# Designing a nanobody against signal recognition particle 19 kDa protein

The target is signal recognition particle 19 kDa protein (SRP19), an RNA-binding subunit of the particle that directs nascent proteins to membranes.

Target sequence: MVENVIYPAYLDASLSRSEGRRVAQSAAVEAPTVDEIAKAVQQVGYDAVIERDKRYSREFETRGRVLVNNADDATKNDIVQAVAAYVGILRD

The site is mostly helical. One side runs from K39 through Q43 and V44 into the loop residues G45 and Y46. The other follows A74 and T75 into a helix that presents polar N77, D78 and Q81, then the more hydrophobic A82, A85, Y86, I89 and L90.

Starting nanobody (VHH) sequence: QLQLVESGGGLVQAGGSMRLSCAASRNIIGYIMGWHRQAPGKQRELVAKILGDATAYADSVKGRFTISRDNTKNTVYLQMNSLKVEDTAVYYCAAKSPRTGERYWGQGTQVTVSS

Modelled complex:
Amino acid sequence: MVENVIYPAYLDASLSRSEGRRVAQSAAVEAPTVDEIAKAVQQVGYDAVIERDKRYSREFETRGRVLVNNADDATKNDIVQAVAAYVGILRD
Amino acid sequence: QLQLVESGGGLVQAGGSMRLSCAASRNIIGYIMGWHRQAPGKQRELVAKILGDATAYADSVKGRFTISRDNTKNTVYLQMNSLKVEDTAVYYCAAKSPRTGERYWGQGTQVTVSS
């Protein structure tokens, strides 16, 4: 099974790209949460499942992750960019 | 190619209300939809934007304007209340793909607020 998952680190303004950020600094937010990410995934058109006990391998903290389902029409990076855009607007 | 067509503009007295519509040629789920305006001699400025249920507004219109969308009709709306002469401008519907960064613009609709 190919997992299409989004970790909070991907959107985190406090992290460098080598630490796991996958969006530009200007598109990132402070302390992103799986709840925000799951809502963003739904709002941009996909199904989301929160897994709170999963840890990103580049981090010591466990902040969970969001599984993205029914996203055959987009790459993982496309979805991450859309999710970051949503969270940015929500916090703006 | 995404095409946007604005409607609903016209002449209105200060203090009045007006609703703009923006019809998109295809599905707008996932796009950052927005309204921008350009007054004579001024640069185009963002008025409001929406992605999903998240919205943001320029300070000059907060509390007076409301952006909304109907995904089943591929349409975005701007409800403008308590209009001021300073709101006079050509209003443009915009779409931006957060995935590709591409931007799309409508042709604009004139809103004129008379005192």

Numbering is sequential along each chain and follows no antibody scheme. All structures and binding effects here come from computation, not from experiment.

At the start, the binder's I32 in CDR1 touches target I89. In CDR2, L51 and A54 cover the hydrophobic stretch, while D53 forms a salt bridge with target K39 and hydrogen bonds with Q43 and Y86. In CDR3, P98 rests on target A82 and A85, and R99 meets target D78 and hydrogen-bonds to Y46. Each mutant is compared with its parent, the best design so far, and all mutations are in the binder.

## 1. I29Y

Should I29Y be made, recognition of the target is predicted to deteriorate. In CDR1, I29 only grazes target Q43, V44 and G45. Tyrosine lies against them more fully and hydrogen-bonds to the backbone of target Q42. These added contacts do not explain the loss, and the parent stays.

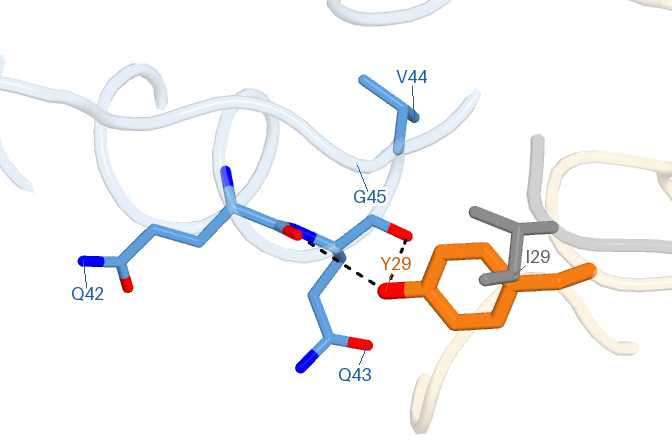
I29Y beside target Q42, Q43, V44 and G45, with the old side chain gray, the new one orange and target residues blue. Dashes in these pictures mark polar contacts in a single prediction; the description keeps to bonds found in a majority of the models.

## 2. K96T/S97L

Given K96T/S97L, the mutant is expected to surpass the parent in binding. Neither CDR3 position holds a steady target contact before or after. Elsewhere, binder I32 gains contact with target A85, and binder P98 and R99 with target Q81. The pair may help by repositioning the loop, though neither mutation can be credited alone. Both carry forward.

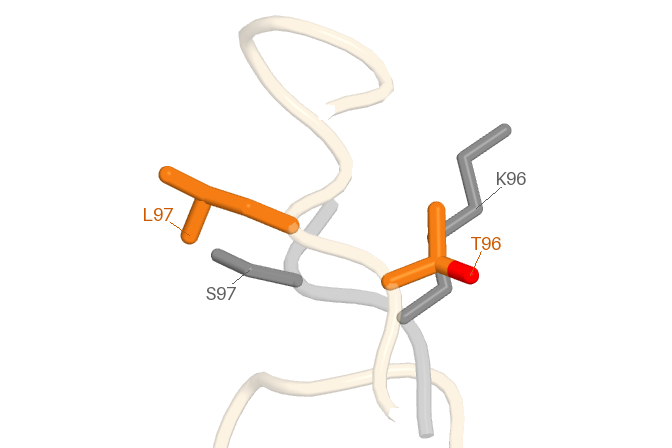
K96T/S97L, with no target residue near enough to be drawn.

## 3. I29E

Applied to the parent, I29E strongly disfavors predicted binding. I29 leans on target V44 in this parent, whereas the mutant cannot be placed reliably on the target. A long, charged side chain may fit poorly here, but there are no new contacts to check that against. The parent keeps I29.

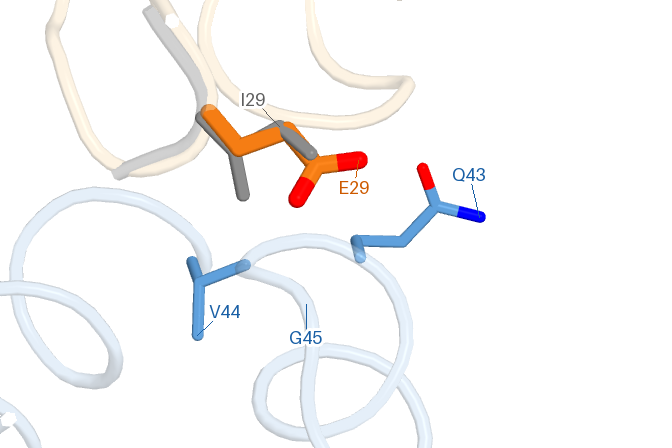
I29E laid onto the parent's pose, near target Q43, V44 and G45.

## 4. R99Y

With R99Y, recognition is predicted to weaken. Binder R99 lies along target N77, D78 and Q81 and forms a salt bridge with D78. Tyrosine still touches D78 and Q81 but loses N77 and the bridge, and binder I32 leaves target A85. A rigid aromatic ring may suit this polar patch poorly. R99 stays.

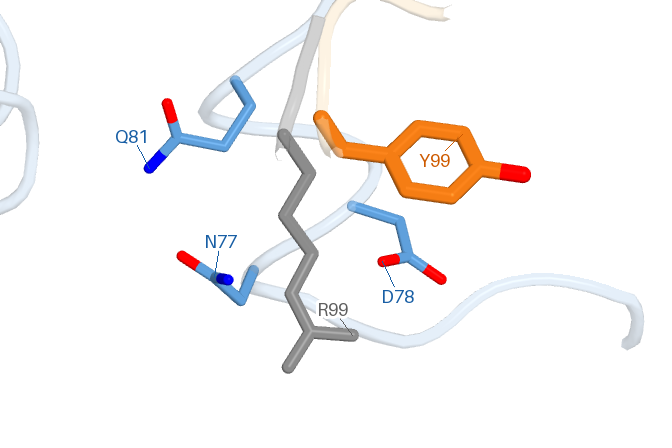
R99Y with target N77, D78 and Q81.

## 5. G30L/R103T

Given G30L/R103T, the mutant is expected to bind better than the parent. In CDR1, G30 scarcely reaches target V44 and A82, while leucine settles against V44. Position 103 in CDR3 has no lasting target contact in either form, and binder L51 loses contact with target I89. The new hydrophobic contact is a plausible source of the gain, but R103T may contribute too. Both carry forward.

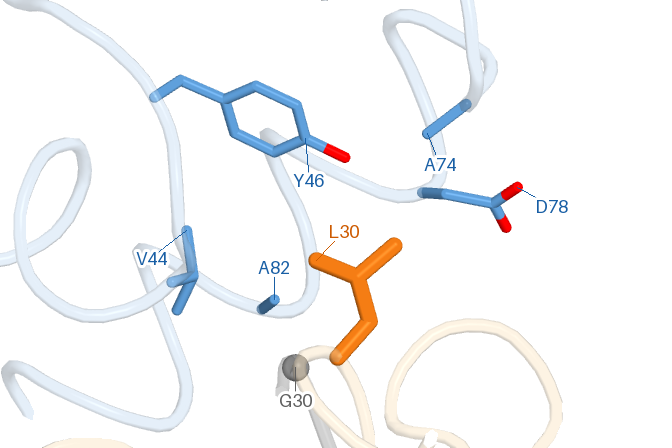
G30L among target V44, Y46, A74, D78 and A82.

## 6. L30G/L51A

Applied to the new parent, L30G/L51A is computed to disfavor binding heavily. Both leucines touch target V44, and L51 also covers target A85 and Y86. With them trimmed away, no dependable pose emerges. Lost hydrophobic contact is the likely cause, although each mutation's share is unknown. Both leucines stay.

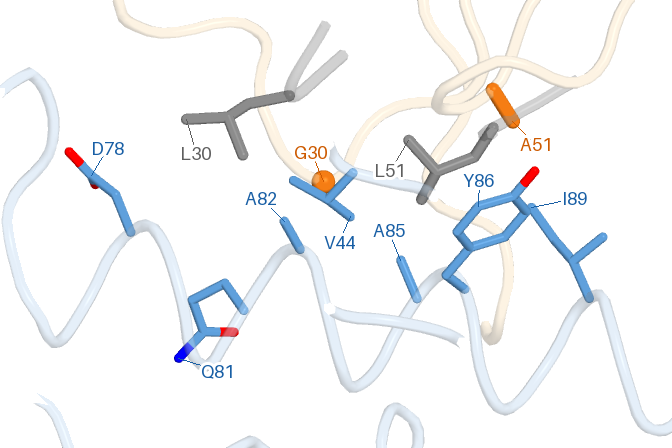
L30G/L51A with target residues including V44, A82, A85 and Y86.

## 7. I29D

Should I29D be made, recognition is predicted to improve. Binder I29 rests on target V44, while aspartate only brushes V44 and G45, so the contacts do not explain the gain. A short polar residue may suit this edge better than isoleucine, tyrosine or glutamate, though the last two appear on earlier parents. D29 carries forward.

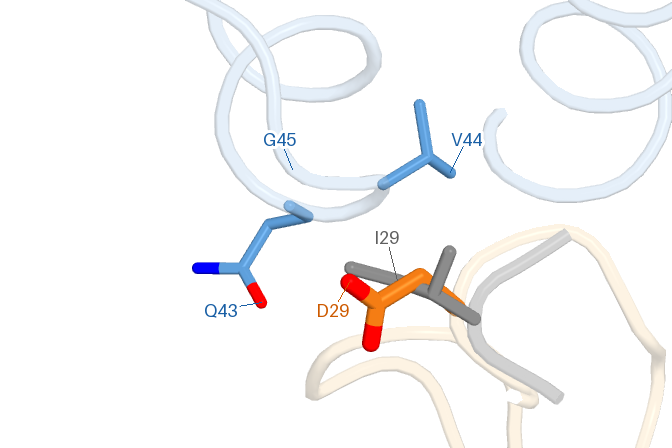
I29D next to target Q43, V44 and G45.

## 8. G52K/R99S

Given G52K/R99S, the mutant is expected to fall far short of the parent in binding. In CDR2, G52 skims target Q43 and Y86. Lysine presses against these and V44, and hydrogen-bonds to the Q43 backbone. Binder S99 trades the salt bridge with target D78 for a hydrogen bond, keeping Q81 but losing N77.

The rest of CDR2 shifts as well. K49 gains a salt bridge with target D92, L51 exchanges target V44 for I89, and D53 lies closer against target Y86 but loses its backbone hydrogen bond to Q43. This rearrangement may outweigh the new contacts, but the two mutations cannot be separated. Neither is kept.

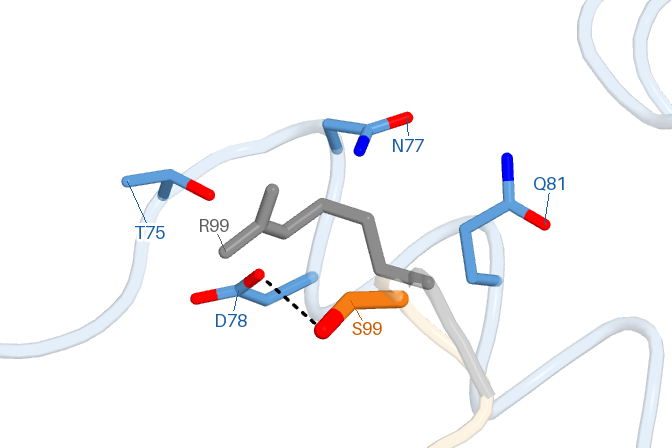
R99S with target T75, N77, D78 and Q81.

## 9. A54V/E102K

Applied to the parent, A54V/E102K sharply disfavors modelled binding. Binder A54 nestles among target Y86, I89 and L90, while E102 in CDR3 makes no consistent contact. The mutant has no reliable placement. Branched valine may crowd the helix, or the charge reversal may unsettle CDR3. The parent stays.

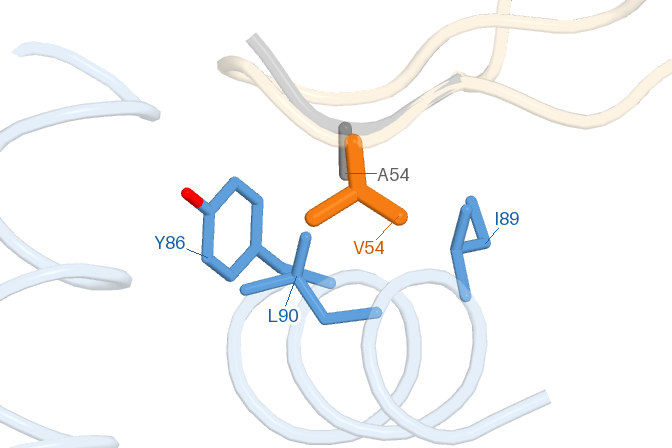
A54V laid onto the parent's pose, beside target Y86, I89 and L90.

## 10. P98R

If P98R is made, recognition is predicted to deteriorate greatly. Binder P98 sits against target Q81, A82 and A85, and arginine loses A82. The small alanines probably leave a shallow surface that suits a compact ring, and proline may also hold CDR3 in shape. P98 stays.

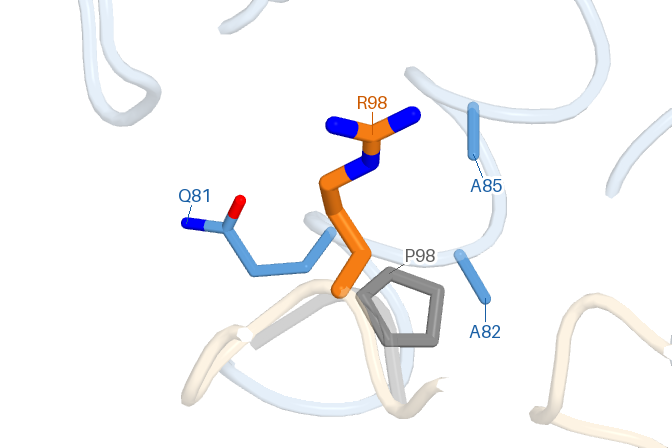
P98R with target Q81, A82 and A85.

## 11. L51W

Given L51W, the mutant is expected to bind far less well than the parent. Binder L51 spans the two helices, touching target V44, A85 and Y86. With tryptophan, the binder finds no convincing position, which suggests that the indole is too bulky for this space. L51 stays.

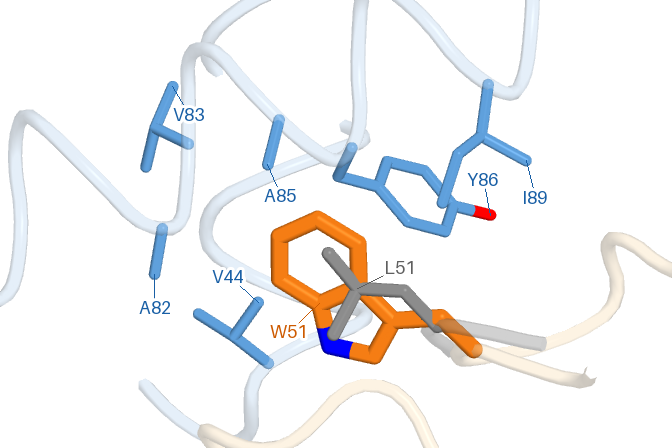
L51W among target V44, A82, V83, A85, Y86 and I89.

## 12. D29I/P98A

On this parent, D29I/P98A strongly disfavors computed binding. The restored I29 turns light contact with target V44 and G45 into closer packing. Binder A98 retains target Q81 but loses A82 and A85. Both mutations may cost something, since one reverses an earlier gain and the other uncovers the helix. Neither is kept.

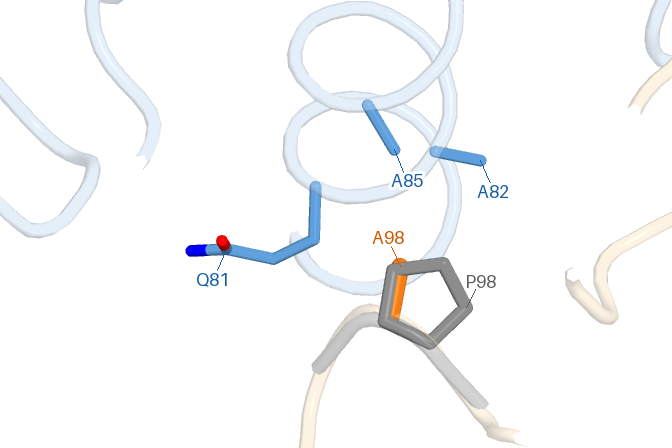
P98A beside target Q81, A82 and A85.

## 13. L30I/L51A

Should L30I/L51A be made, recognition is predicted to decline steeply. The parent's leucines together cover target V44, A85 and Y86, and the mutant yields no trustworthy pose. L51A is shared with mutant 6 and is the likelier culprit, because position 30 remains hydrophobic here. It is not tested alone, however, and isoleucine's branching could matter. The parent stays.

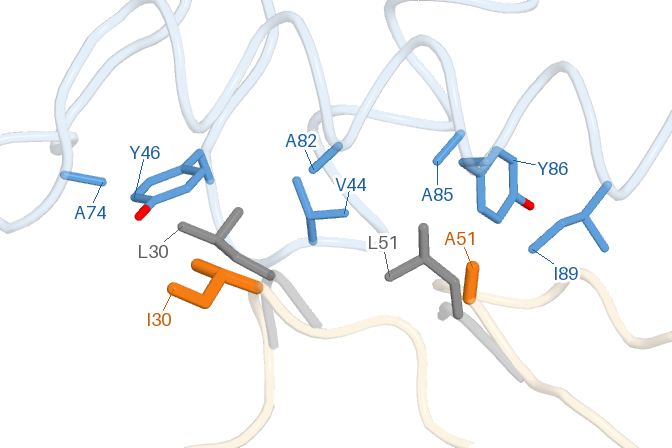
L30I/L51A laid onto the parent's pose, with target residues including V44, A85 and Y86.

## 14. L51F

Given L51F, the mutant is expected to fall far below the parent in binding. Phenylalanine keeps leucine's contacts with target V44, A85 and Y86 and adds A82 and I89, while binder I32 moves from target A85 to I89. As with tryptophan, extra bulk may disturb the fit, even though this ring reaches more of the target. L51 stays.

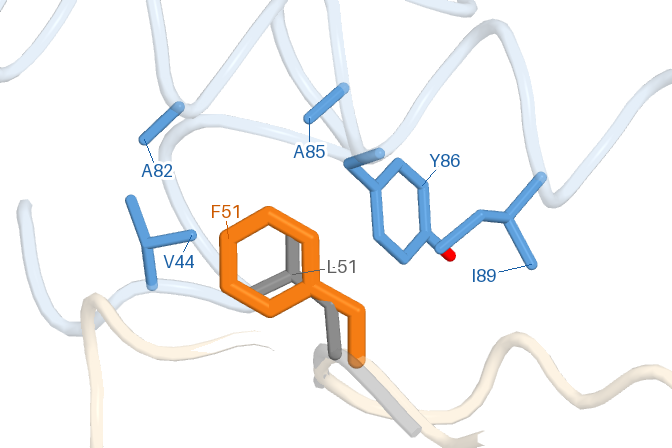
L51F among target V44, A82, A85, Y86 and I89.

## 15. P98V

Applied to the parent, P98V greatly disfavors predicted binding. Valine touches target Q81, A82 and A85, as proline does. Binder D29 and L51 gain contact with target V44 and I89 respectively, and binder I32 loses target A85. Since position 98 keeps its partners, the loss suggests that proline's ring shape or backbone restraint is what matters. P98 stays.

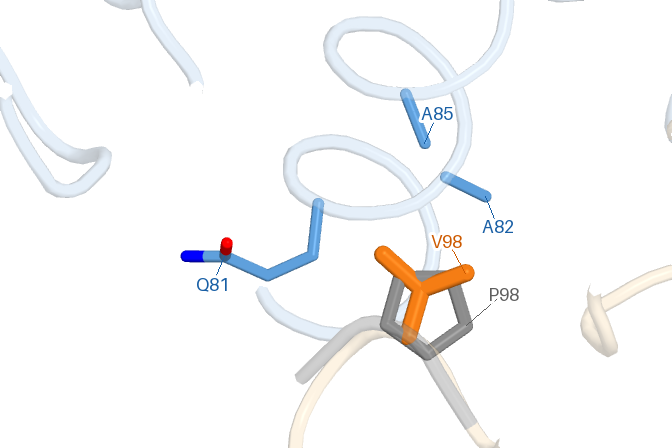
P98V against target Q81, A82 and A85.

## 16. R99D

Should R99D be made, recognition is predicted to continue roughly unaltered. Aspartate gives up the salt bridge with target D78, hydrogen-bonds to N77 and still touches Q81. The bridge therefore seems dispensable, perhaps because another polar contact can replace it, and its loss alone is unlikely to explain R99Y. The parent keeps R99.

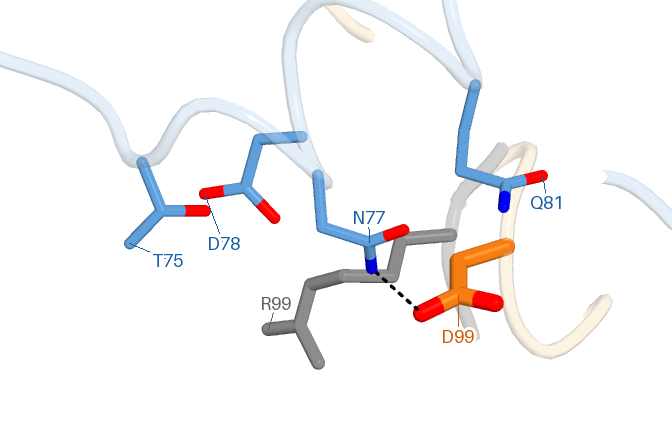
R99D with target T75, N77, D78 and Q81.

## 17. D29I/L51F

Given D29I/L51F, the mutant is expected to bind much more weakly than the parent. Binder I29 rests on target V44, which D29 only grazes. F51 again adds target A82 and I89 to leucine's contacts, and binder I32 gains target I89. L51F alone gives a large predicted loss, and restoring isoleucine does not rescue it. Neither is kept.

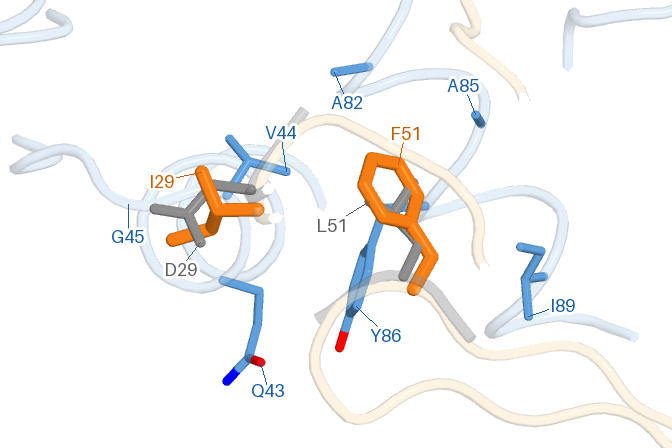
D29I/L51F with target residues including V44, G45, A82, Y86 and I89.

## The best design

The best design is mutant 7, which carries I29D/G30L/K96T/S97L/R103T relative to the start. It is predicted to bind far better than the starting nanobody, and its interface is modelled with confidence.

Final sequence: QLQLVESGGGLVQAGGSMRLSCAASRNIDLYIMGWHRQAPGKQRELVAKILGDATAYADSVKGRFTISRDNTKNTVYLQMNSLKVEDTAVYYCAATLPRTGETYWGQGTQVTVSS

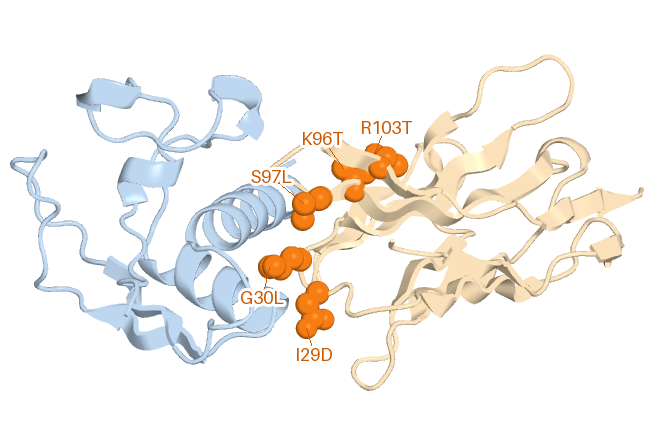
The final complex, with the target pale blue, the binder pale orange and side chains that differ from the start as orange spheres.

## What this target wants from a binder

The predictions favor moderately sized aliphatic side chains over the hydrophobic part of the site. Binder L30 meets target V44, I32 meets A85, and L51 spans V44, A85 and Y86. The binder's small A54 fits against target Y86, I89 and L90, with binder K49 also touching I89. Proline is the preferred residue at binder position 98, against target Q81, A82 and A85.

Around this core, the predictions favor polar residues. Binder D53, never varied, pairs with target K39 and hydrogen-bonds to Q43 and Y86. Position 29 fares best with aspartate, and position 99 accepts arginine or aspartate beside target N77, D78 and Q81. Binder T96 and L97 help as a pair without steady target contact, while T103 is supported only together with L30.

The predictions argue against aromatic residues at binder positions 29, 51 and 99, glutamate at 29, and replacing P98. L51A, G52K and A54V are also suspect, although each appears only in double mutants. On this surface, a side chain's fit seems to matter more than how much of the target it touches.